Target, an excinuclease ABC C subunit domain protein from Thermotogaceae: MKRIKAREIQKKWSPFKEEKIKDVPDVFGVYELADENREIVYIGHGKLKERLSEHFRKKTCPGARFFRYEKTSNKERAEEREKALLKRFEKENKRLPECNKRLG

Starting binder, a nanobody: QVQLQESGGGLVQPGGSLRLSCAASGDISSILILGWYRQSPGKQRELVATISLLGSENHVYSVKGRFTISRENAKNAWYLQMNSLKPEDTGVYYCHAAASFFEQSWGQGTQVTVSS

The predicted pose of the binder on its target:
Amino acid sequence: MKRIKAREIQKKWSPFKEEKIKDVPDVFGVYELADENREIVYIGHGKLKERLSEHFRKKTCPGARFFRYEKTSNKERAEEREKALLKRFEKENKRLPECNKRLG
Amino acid sequence: QVQLQESGGGLVQPGGSLRLSCAASGDISSILILGWYRQSPGKQRELVATISLLGSENHVYSVKGRFTISRENAKNAWYLQMNSLKPEDTGVYYCHAAASFFEQSWGQGTQVTVSS
């Protein structure tokens, strides 16, 4: 049986701070938030600057200390990448990232 | 757009069982997590259980071992089997579906009353 694994986001982790988010292009993509140990706590997609700014302002994931992202050509590719990364994480860890498993 | 409909609530005696159902309609292709929340009188809505795209379950401690969440992909439905019910389980139960923090749908709620 063949397993399909998504490749990691290639960009290095950036501090999850407003001044770093300002440098993010506002285009479609996939992003990850991580805690102080660089453990992934959230995986999402959308207009990158807009989404990262909302997460920061609304404190949706209080443990997040770092982020990284990958641009995609459109929304549909961002959705595909998000699902692939989430499936990889869930297969490896037998759970969703901490902030993804409690969205309500 | 996803629309959710609960069923299966009612009145039951302590120690009894109920099975809640949630049926989803509309475009569910982006949904990541499905769940059940409840709200007791005078309290805030709280998580009861969730189930992920790949089937990972999460239950709050107070219901672990008594409640079981499950899903039926062919019917776009998920369920909450509630066993060994206690008076403190009384409340309105809401089904929930989410693609993200920013894209969520809620059902209208179904009343569960556990009383002698």

Residues are numbered sequentially along each chain, not by an antibody scheme. The binder's CDR1 and CDR2 loops meet the target helix bearing Lys83, Lys87 and Glu90, while CDR3 reaches target Arg51, Glu54 and His55. The target's tail, ending in Leu103 and Gly104, lies against CDR1, CDR3 and the framework. All structures and effects here are computed predictions; binding has not been measured. Each mutant is made from, and compared with, the best design so far, the incumbent.

## Mutant 1

Binder Gly55 changes to Lys, His96 to Leu and Ser100 to Ile. His96 rests on target Gly104, while Gly55 grazes target Glu90 and Ser100 grazes target Tyr42 and Leu103. With these mutations introduced, predicted affinity falls sharply. No reliable complex emerges, so contacts cannot explain why.

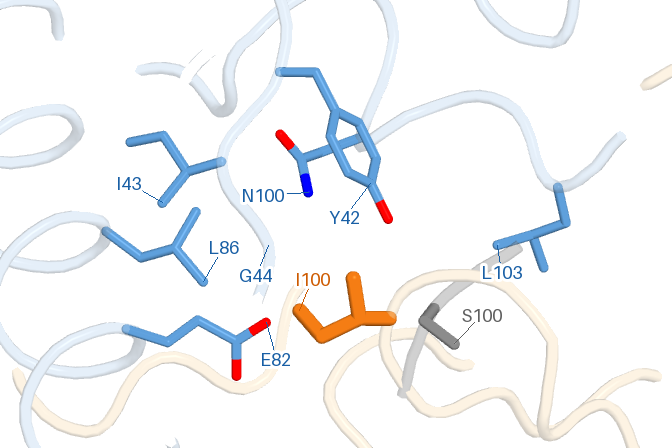
Binder Ser100 to Ile near target Tyr42 and Leu103, with the old side chain gray, the new one orange and target residues blue. Only one of the repeated predictions is pictured each time, with dashes for its possible hydrogen bonds; some don't hold up in repeat predictions, and the text doesn't count them.

## Mutant 2

Binder Ser52 changes to Lys and His96 to Glu. Ser52 hydrogen-bonds to target Glu90 and touches target Leu96; His96 meets target Gly104. The predicted effect on binding is a large reduction. The pose is uncertain, but lysine may be too long for the serine's space.

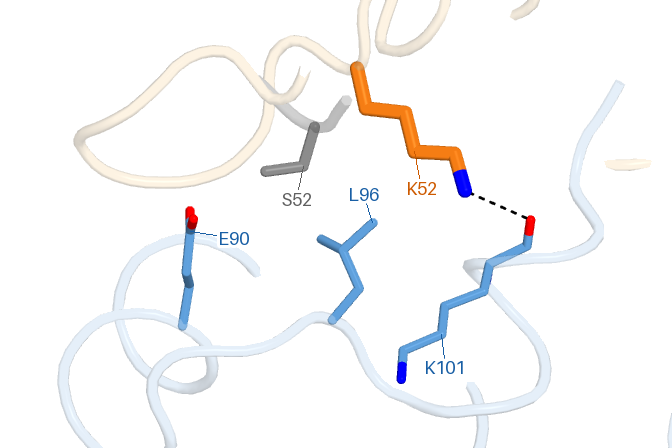
Binder Ser52 to Lys beside target Glu90 and Leu96.

## Mutant 3

Binder Ala98 changes to Tyr and Phe101 to Thr. Both originally touch target Leu103, and Phe101 also meets target Tyr42, His55, Thr60 and Cys99. The pair is a large loss for predicted binding. Without a dependable pose, crowding and lost aromatic packing are only possible explanations.

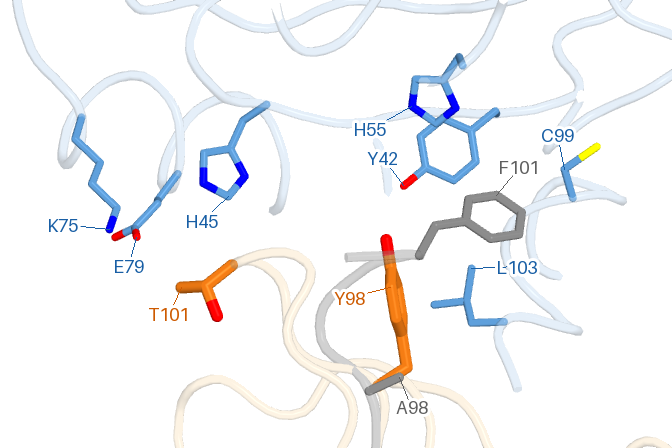
Binder Ala98 to Tyr and Phe101 to Thr, overlaid on the earlier pose near target Tyr42, His55 and Leu103.

## Mutant 4

Binder Ile33 changes to Leu and Phe102 to Lys. Ile33 contacts target Leu96, Lys101 and Leu103; Phe102 contacts target Arg51, Glu54 and His55. The pair improves predicted binding, and this mutant becomes the incumbent.

Leu33 now lies against target Arg102 and Leu103, and Lys102 forms a salt bridge with target Glu54. Binder Thr50 and Asn58 engage target Lys101, although binder Phe101 leaves target Tyr42 and Leu103. Charge pairing and a better-seated tail may both contribute.

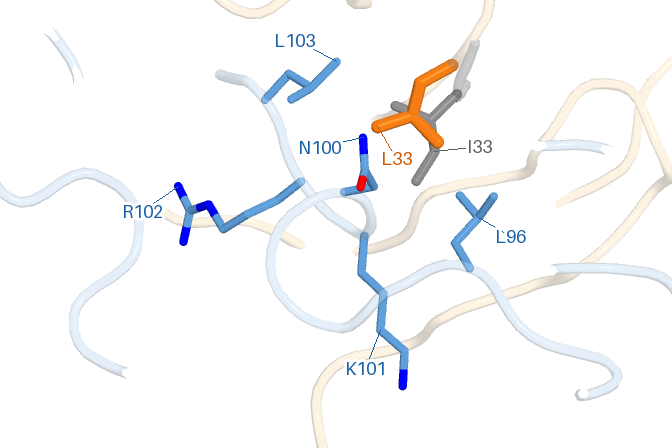
Binder Ile33 to Leu beside target Leu96, Arg102 and Leu103.

## Mutant 5

Binder Ser56 changes to Thr and Phe101 to Tyr. Ser56 hydrogen-bonds to target Glu90 through both backbone and side chain; Phe101 touches target Glu54, His55 and Thr60. With both introduced, modelled affinity falls.

Thr56 keeps only the side-chain bond, Tyr101 shifts to target Arg51, and binder Ser29 loses its backbone bond to target Lys83. A looser hold on the helix is a plausible cause.

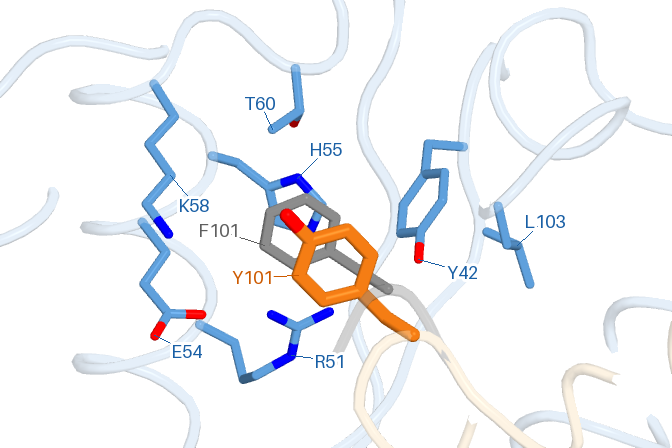
Binder Phe101 to Tyr among target Arg51, Glu54, His55 and Thr60.

## Mutant 6

Binder Ser29 changes to Glu, Leu32 to Val and Ala99 to Ser. Ser29's backbone bonds to target Lys83, Leu32 touches target Glu82 and Lys83, and Ala99 skims target His45 and Glu82. Judged against the incumbent, the computed effect on binding is an improvement, and all three carry forward.

Glu29 adds a salt bridge to target Lys83, Val32 settles against target Leu86, and Ser99 remains peripheral. Binder Leu53 also gains target Lys87, suggesting a better fit along the helix, though no mutation can be credited alone.

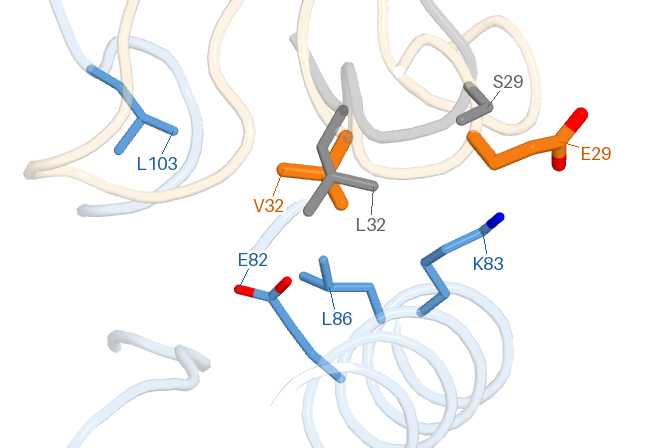
Binder Ser29 to Glu and Leu32 to Val near target Lys83 and Leu86.

## Mutant 7

Binder Glu29 changes to Arg and Phe101 to Tyr. Glu29 pairs with target Lys83; Phe101 bonds through its backbone to target Tyr42 and touches target Arg51, Glu54, His55 and Thr60. The combination is a gain for predicted binding and becomes the incumbent.

Arg29 keeps the backbone bond without the salt bridge, and Tyr101 retains only target His55 and Thr60. Binder Asp27 no longer sits near target Glu79, perhaps easing repulsion, but the contacts explain the gain poorly. Tyr101 also appears in mutant 5, so its presence alone does not decide the outcome.

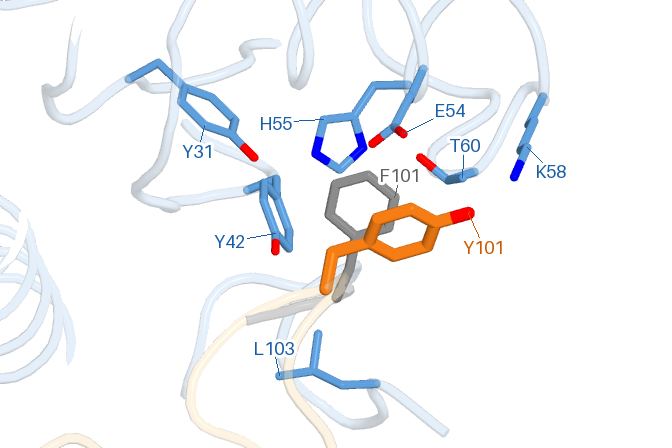
Binder Phe101 to Tyr near target Tyr42, His55 and Thr60.

## Mutant 8

Binder Leu54 changes to Ile and Asn58 to Gly. Leu54 lies across target Lys87, Glu90 and Lys91; Asn58 touches target Lys101. The pair greatly weakens predicted binding. No credible pose results; isoleucine's branching may fit poorly, and glycine removes a contacting side chain.

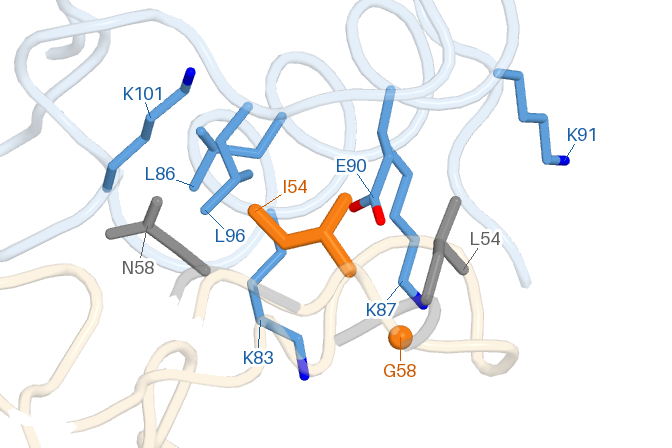
Binder Leu54 to Ile and Asn58 to Gly, overlaid on the earlier pose near target Glu90 and Lys101.

## Mutant 9

Binder Leu54, on the target's Glu90 helix, changes to Pro, and Tyr101, against target His55 and Thr60, to Arg. With these introduced, computed affinity drops steeply. Placement is uncertain, but proline could distort CDR2 and arginine may replace the ring poorly.

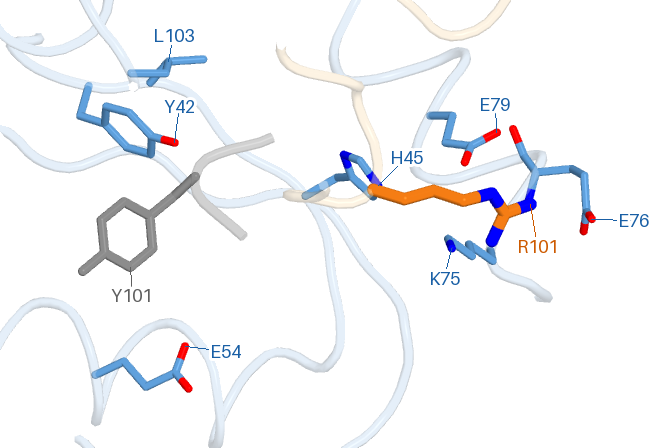
Binder Tyr101 to Arg, overlaid on the earlier pose near target Tyr42 and Glu54.

## Mutant 10

Binder Ser99 changes to Thr and Ser100 to Arg. Ser99 brushes target His45 and Glu82; Ser100 hydrogen-bonds to target Arg51. The modelled effect on binding is a large reduction. The complex is unresolved, though repulsion between the two arginines is plausible.

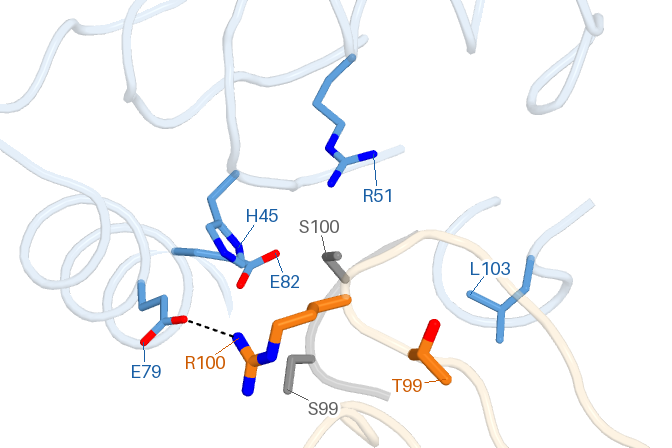
Binder Ser99 to Thr and Ser100 to Arg near target His45, Arg51 and Glu82.

## Mutant 11

Binder Leu53 changes to Pro, Tyr101 to Glu and Lys102 to Pro. Leu53 touches target Lys83 and Lys87, Tyr101 meets target His55 and Thr60, and Lys102 pairs with target Glu54. The set is a heavy loss for predicted binding. No trustworthy pose remains; prolines may bend both loops, and the lysine's charge is gone.

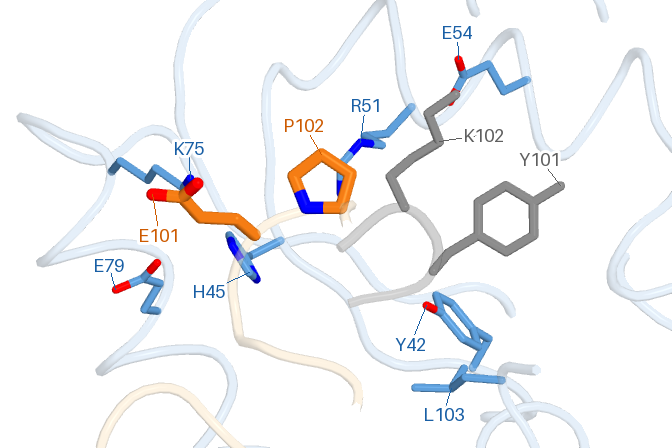
Binder Tyr101 to Glu and Lys102 to Pro, overlaid on the earlier pose near target Arg51 and Glu54.

## Mutant 12

Binder Leu33, against target Arg102 and Leu103, changes to Tyr, and Leu53, against target Lys83 and Lys87, to Phe. These mutations severely weaken modelled binding. The new contacts are uncertain, but either ring could be too bulky.

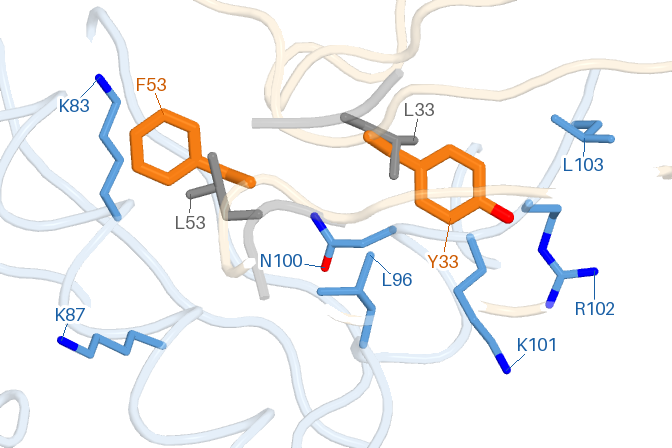
Binder Leu33 to Tyr and Leu53 to Phe near target Lys83, Lys87 and Leu103.

## Mutant 13

Binder Leu33 reverts to Ile and Ser100 changes to Thr. Leu33 touches target Arg102 and Leu103; Ser100 bonds to target Arg51. With both introduced, predicted affinity falls sharply.

Ile33 resumes its starting contacts, and Thr100 keeps the bond while adding target His45. Binder Asn58 loses target Lys101 and binder His96 loses target Gly104, suggesting that even conservative changes can unseat the tail.

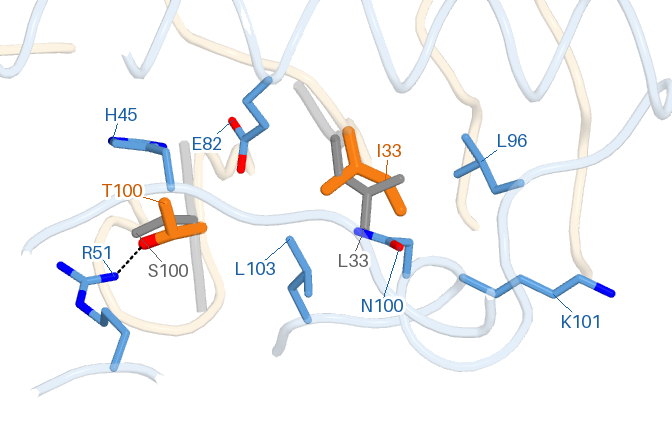
Binder Leu33 to Ile and Ser100 to Thr near target His45, Arg51 and Leu103.

## Mutant 14

Binder Ser52, bonded to target Glu90, changes to Thr, and Ser99, lightly touching target His45 and Glu82, to Asp. The expected effect on binding is a large reduction. The pose is unreliable; the added methyl may crowd target Leu96, or aspartate may repel target Glu82.

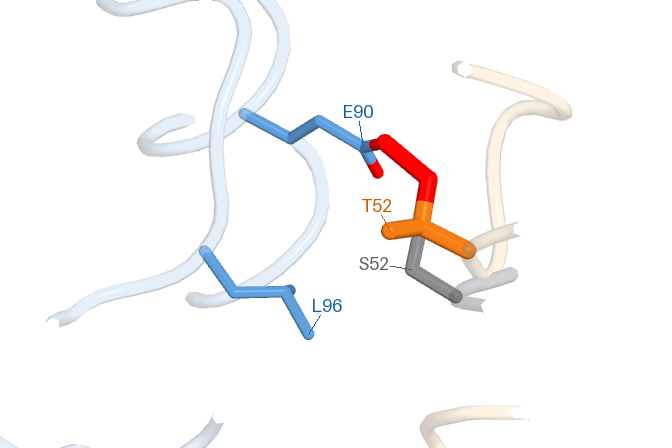
Binder Ser52 to Thr beside target Glu90 and Leu96.

## Mutant 15

Binder Ser52 changes to Arg and His96 to Phe. Ser52 contacts target Glu90 and Leu96; His96 contacts target Leu103 and Gly104. The pair is a major loss for computed binding, with no convincing pose. As in mutant 2, crowding may outweigh any attraction to target Glu90, but both mutants also replace binder His96.

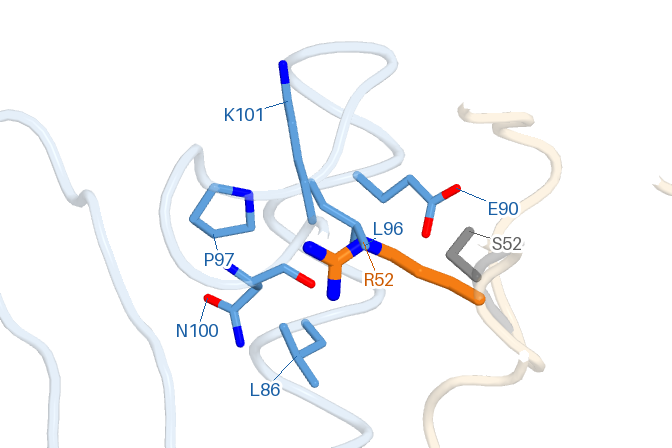
Binder Ser52 to Arg, overlaid on the earlier pose near target Glu90 and Leu96.

## Mutant 16

Binder Asn58 changes to Glu, Ser100 to Val and Glu103 to Trp. The originals engage target Lys101, Arg51 and Lys75, respectively. The set greatly weakens predicted binding. The geometry is uncertain, but losing the serine's hydrogen bond and the glutamate's salt bridge may contribute.

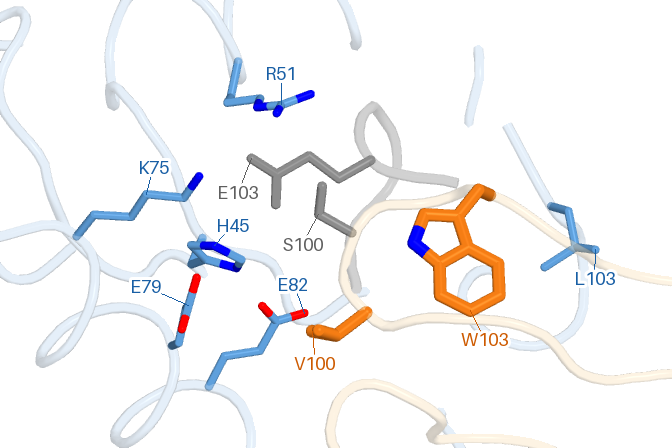
Binder Ser100 to Val and Glu103 to Trp near target Arg51 and Lys75.

## Mutant 17

Binder Arg29 changes to Gly and Leu54 to Thr. Arg29's backbone bonds to target Lys83; Leu54 spans target Lys87, Glu90 and Lys91. With these introduced, modelled affinity falls.

Gly29 preserves the backbone bond. Thr54 gains a hydrogen bond to target Glu90 but loses target Lys91, while binder Ser56 loses its backbone bond and packing with that glutamate. The new bond may not repay these losses.

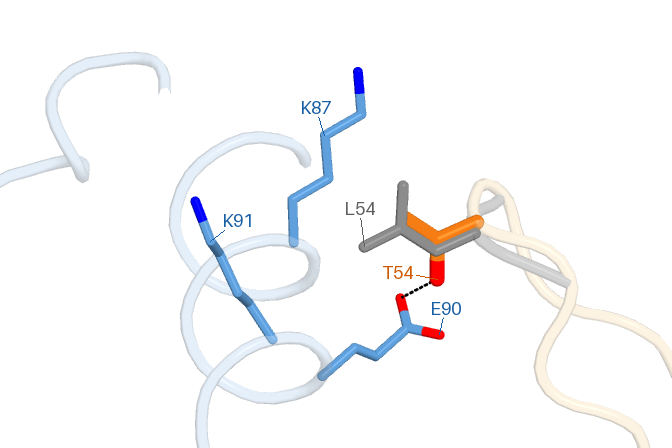
Binder Leu54 to Thr beside target Lys87, Glu90 and Lys91.

## Mutant 18

Binder Arg29 changes to Gln, Ser30 to His and Leu33 to Ser. Arg29 bonds to target Lys83, Ser30 touches target Glu79, and Leu33 meets target Arg102 and Leu103. The predicted effect on binding is a large reduction. No reliable pose is found; lost hydrophobic contact with the tail is one possible cause.

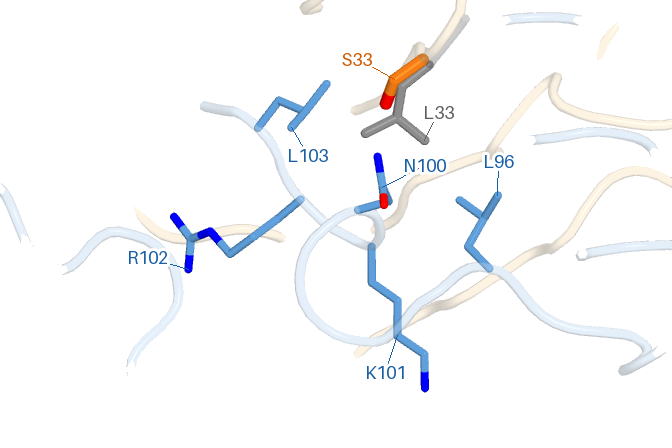
Binder Leu33 to Ser, overlaid on the earlier pose near target Arg102 and Leu103.

## Final design

Mutant 7 is the best overall, with far better predicted binding than the start and a moderately confident interface. It carries Ser29 to Arg, Leu32 to Val, Ile33 to Leu, Ala99 to Ser, Phe101 to Tyr and Phe102 to Lys.

Final sequence: QVQLQESGGGLVQPGGSLRLSCAASGDIRSIVLLGWYRQSPGKQRELVATISLLGSENHVYSVKGRFTISRENAKNAWYLQMNSLKPEDTGVYYCHAASSYKEQSWGQGTQVTVSS

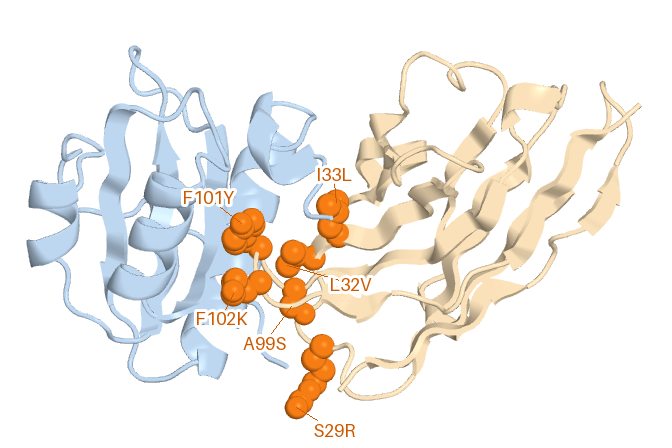
The final complex, with the target pale blue, the binder pale orange and side chains differing from the start as orange spheres.

Because mutations come in groups, individual preferences are inferences. Along the target's Glu90 helix, the predictions favor small hydrogen-bonding serines at binder positions 52 and 56, with aliphatic Val32, Leu53 and Leu54 for packing. Around the target's tail, they favor binder Leu33 and His96, supported by the unmutated Tyr37, Gln104 and Trp106. In CDR3, they favor serine at 100 for target Arg51, an aromatic ring at 101 for target His55, and lysine at 102 for target Glu54. They disfavor designs that enlarge binder Ser52 or Ser100, replace Leu33, Leu54 or His96, or put proline in the contacting loops.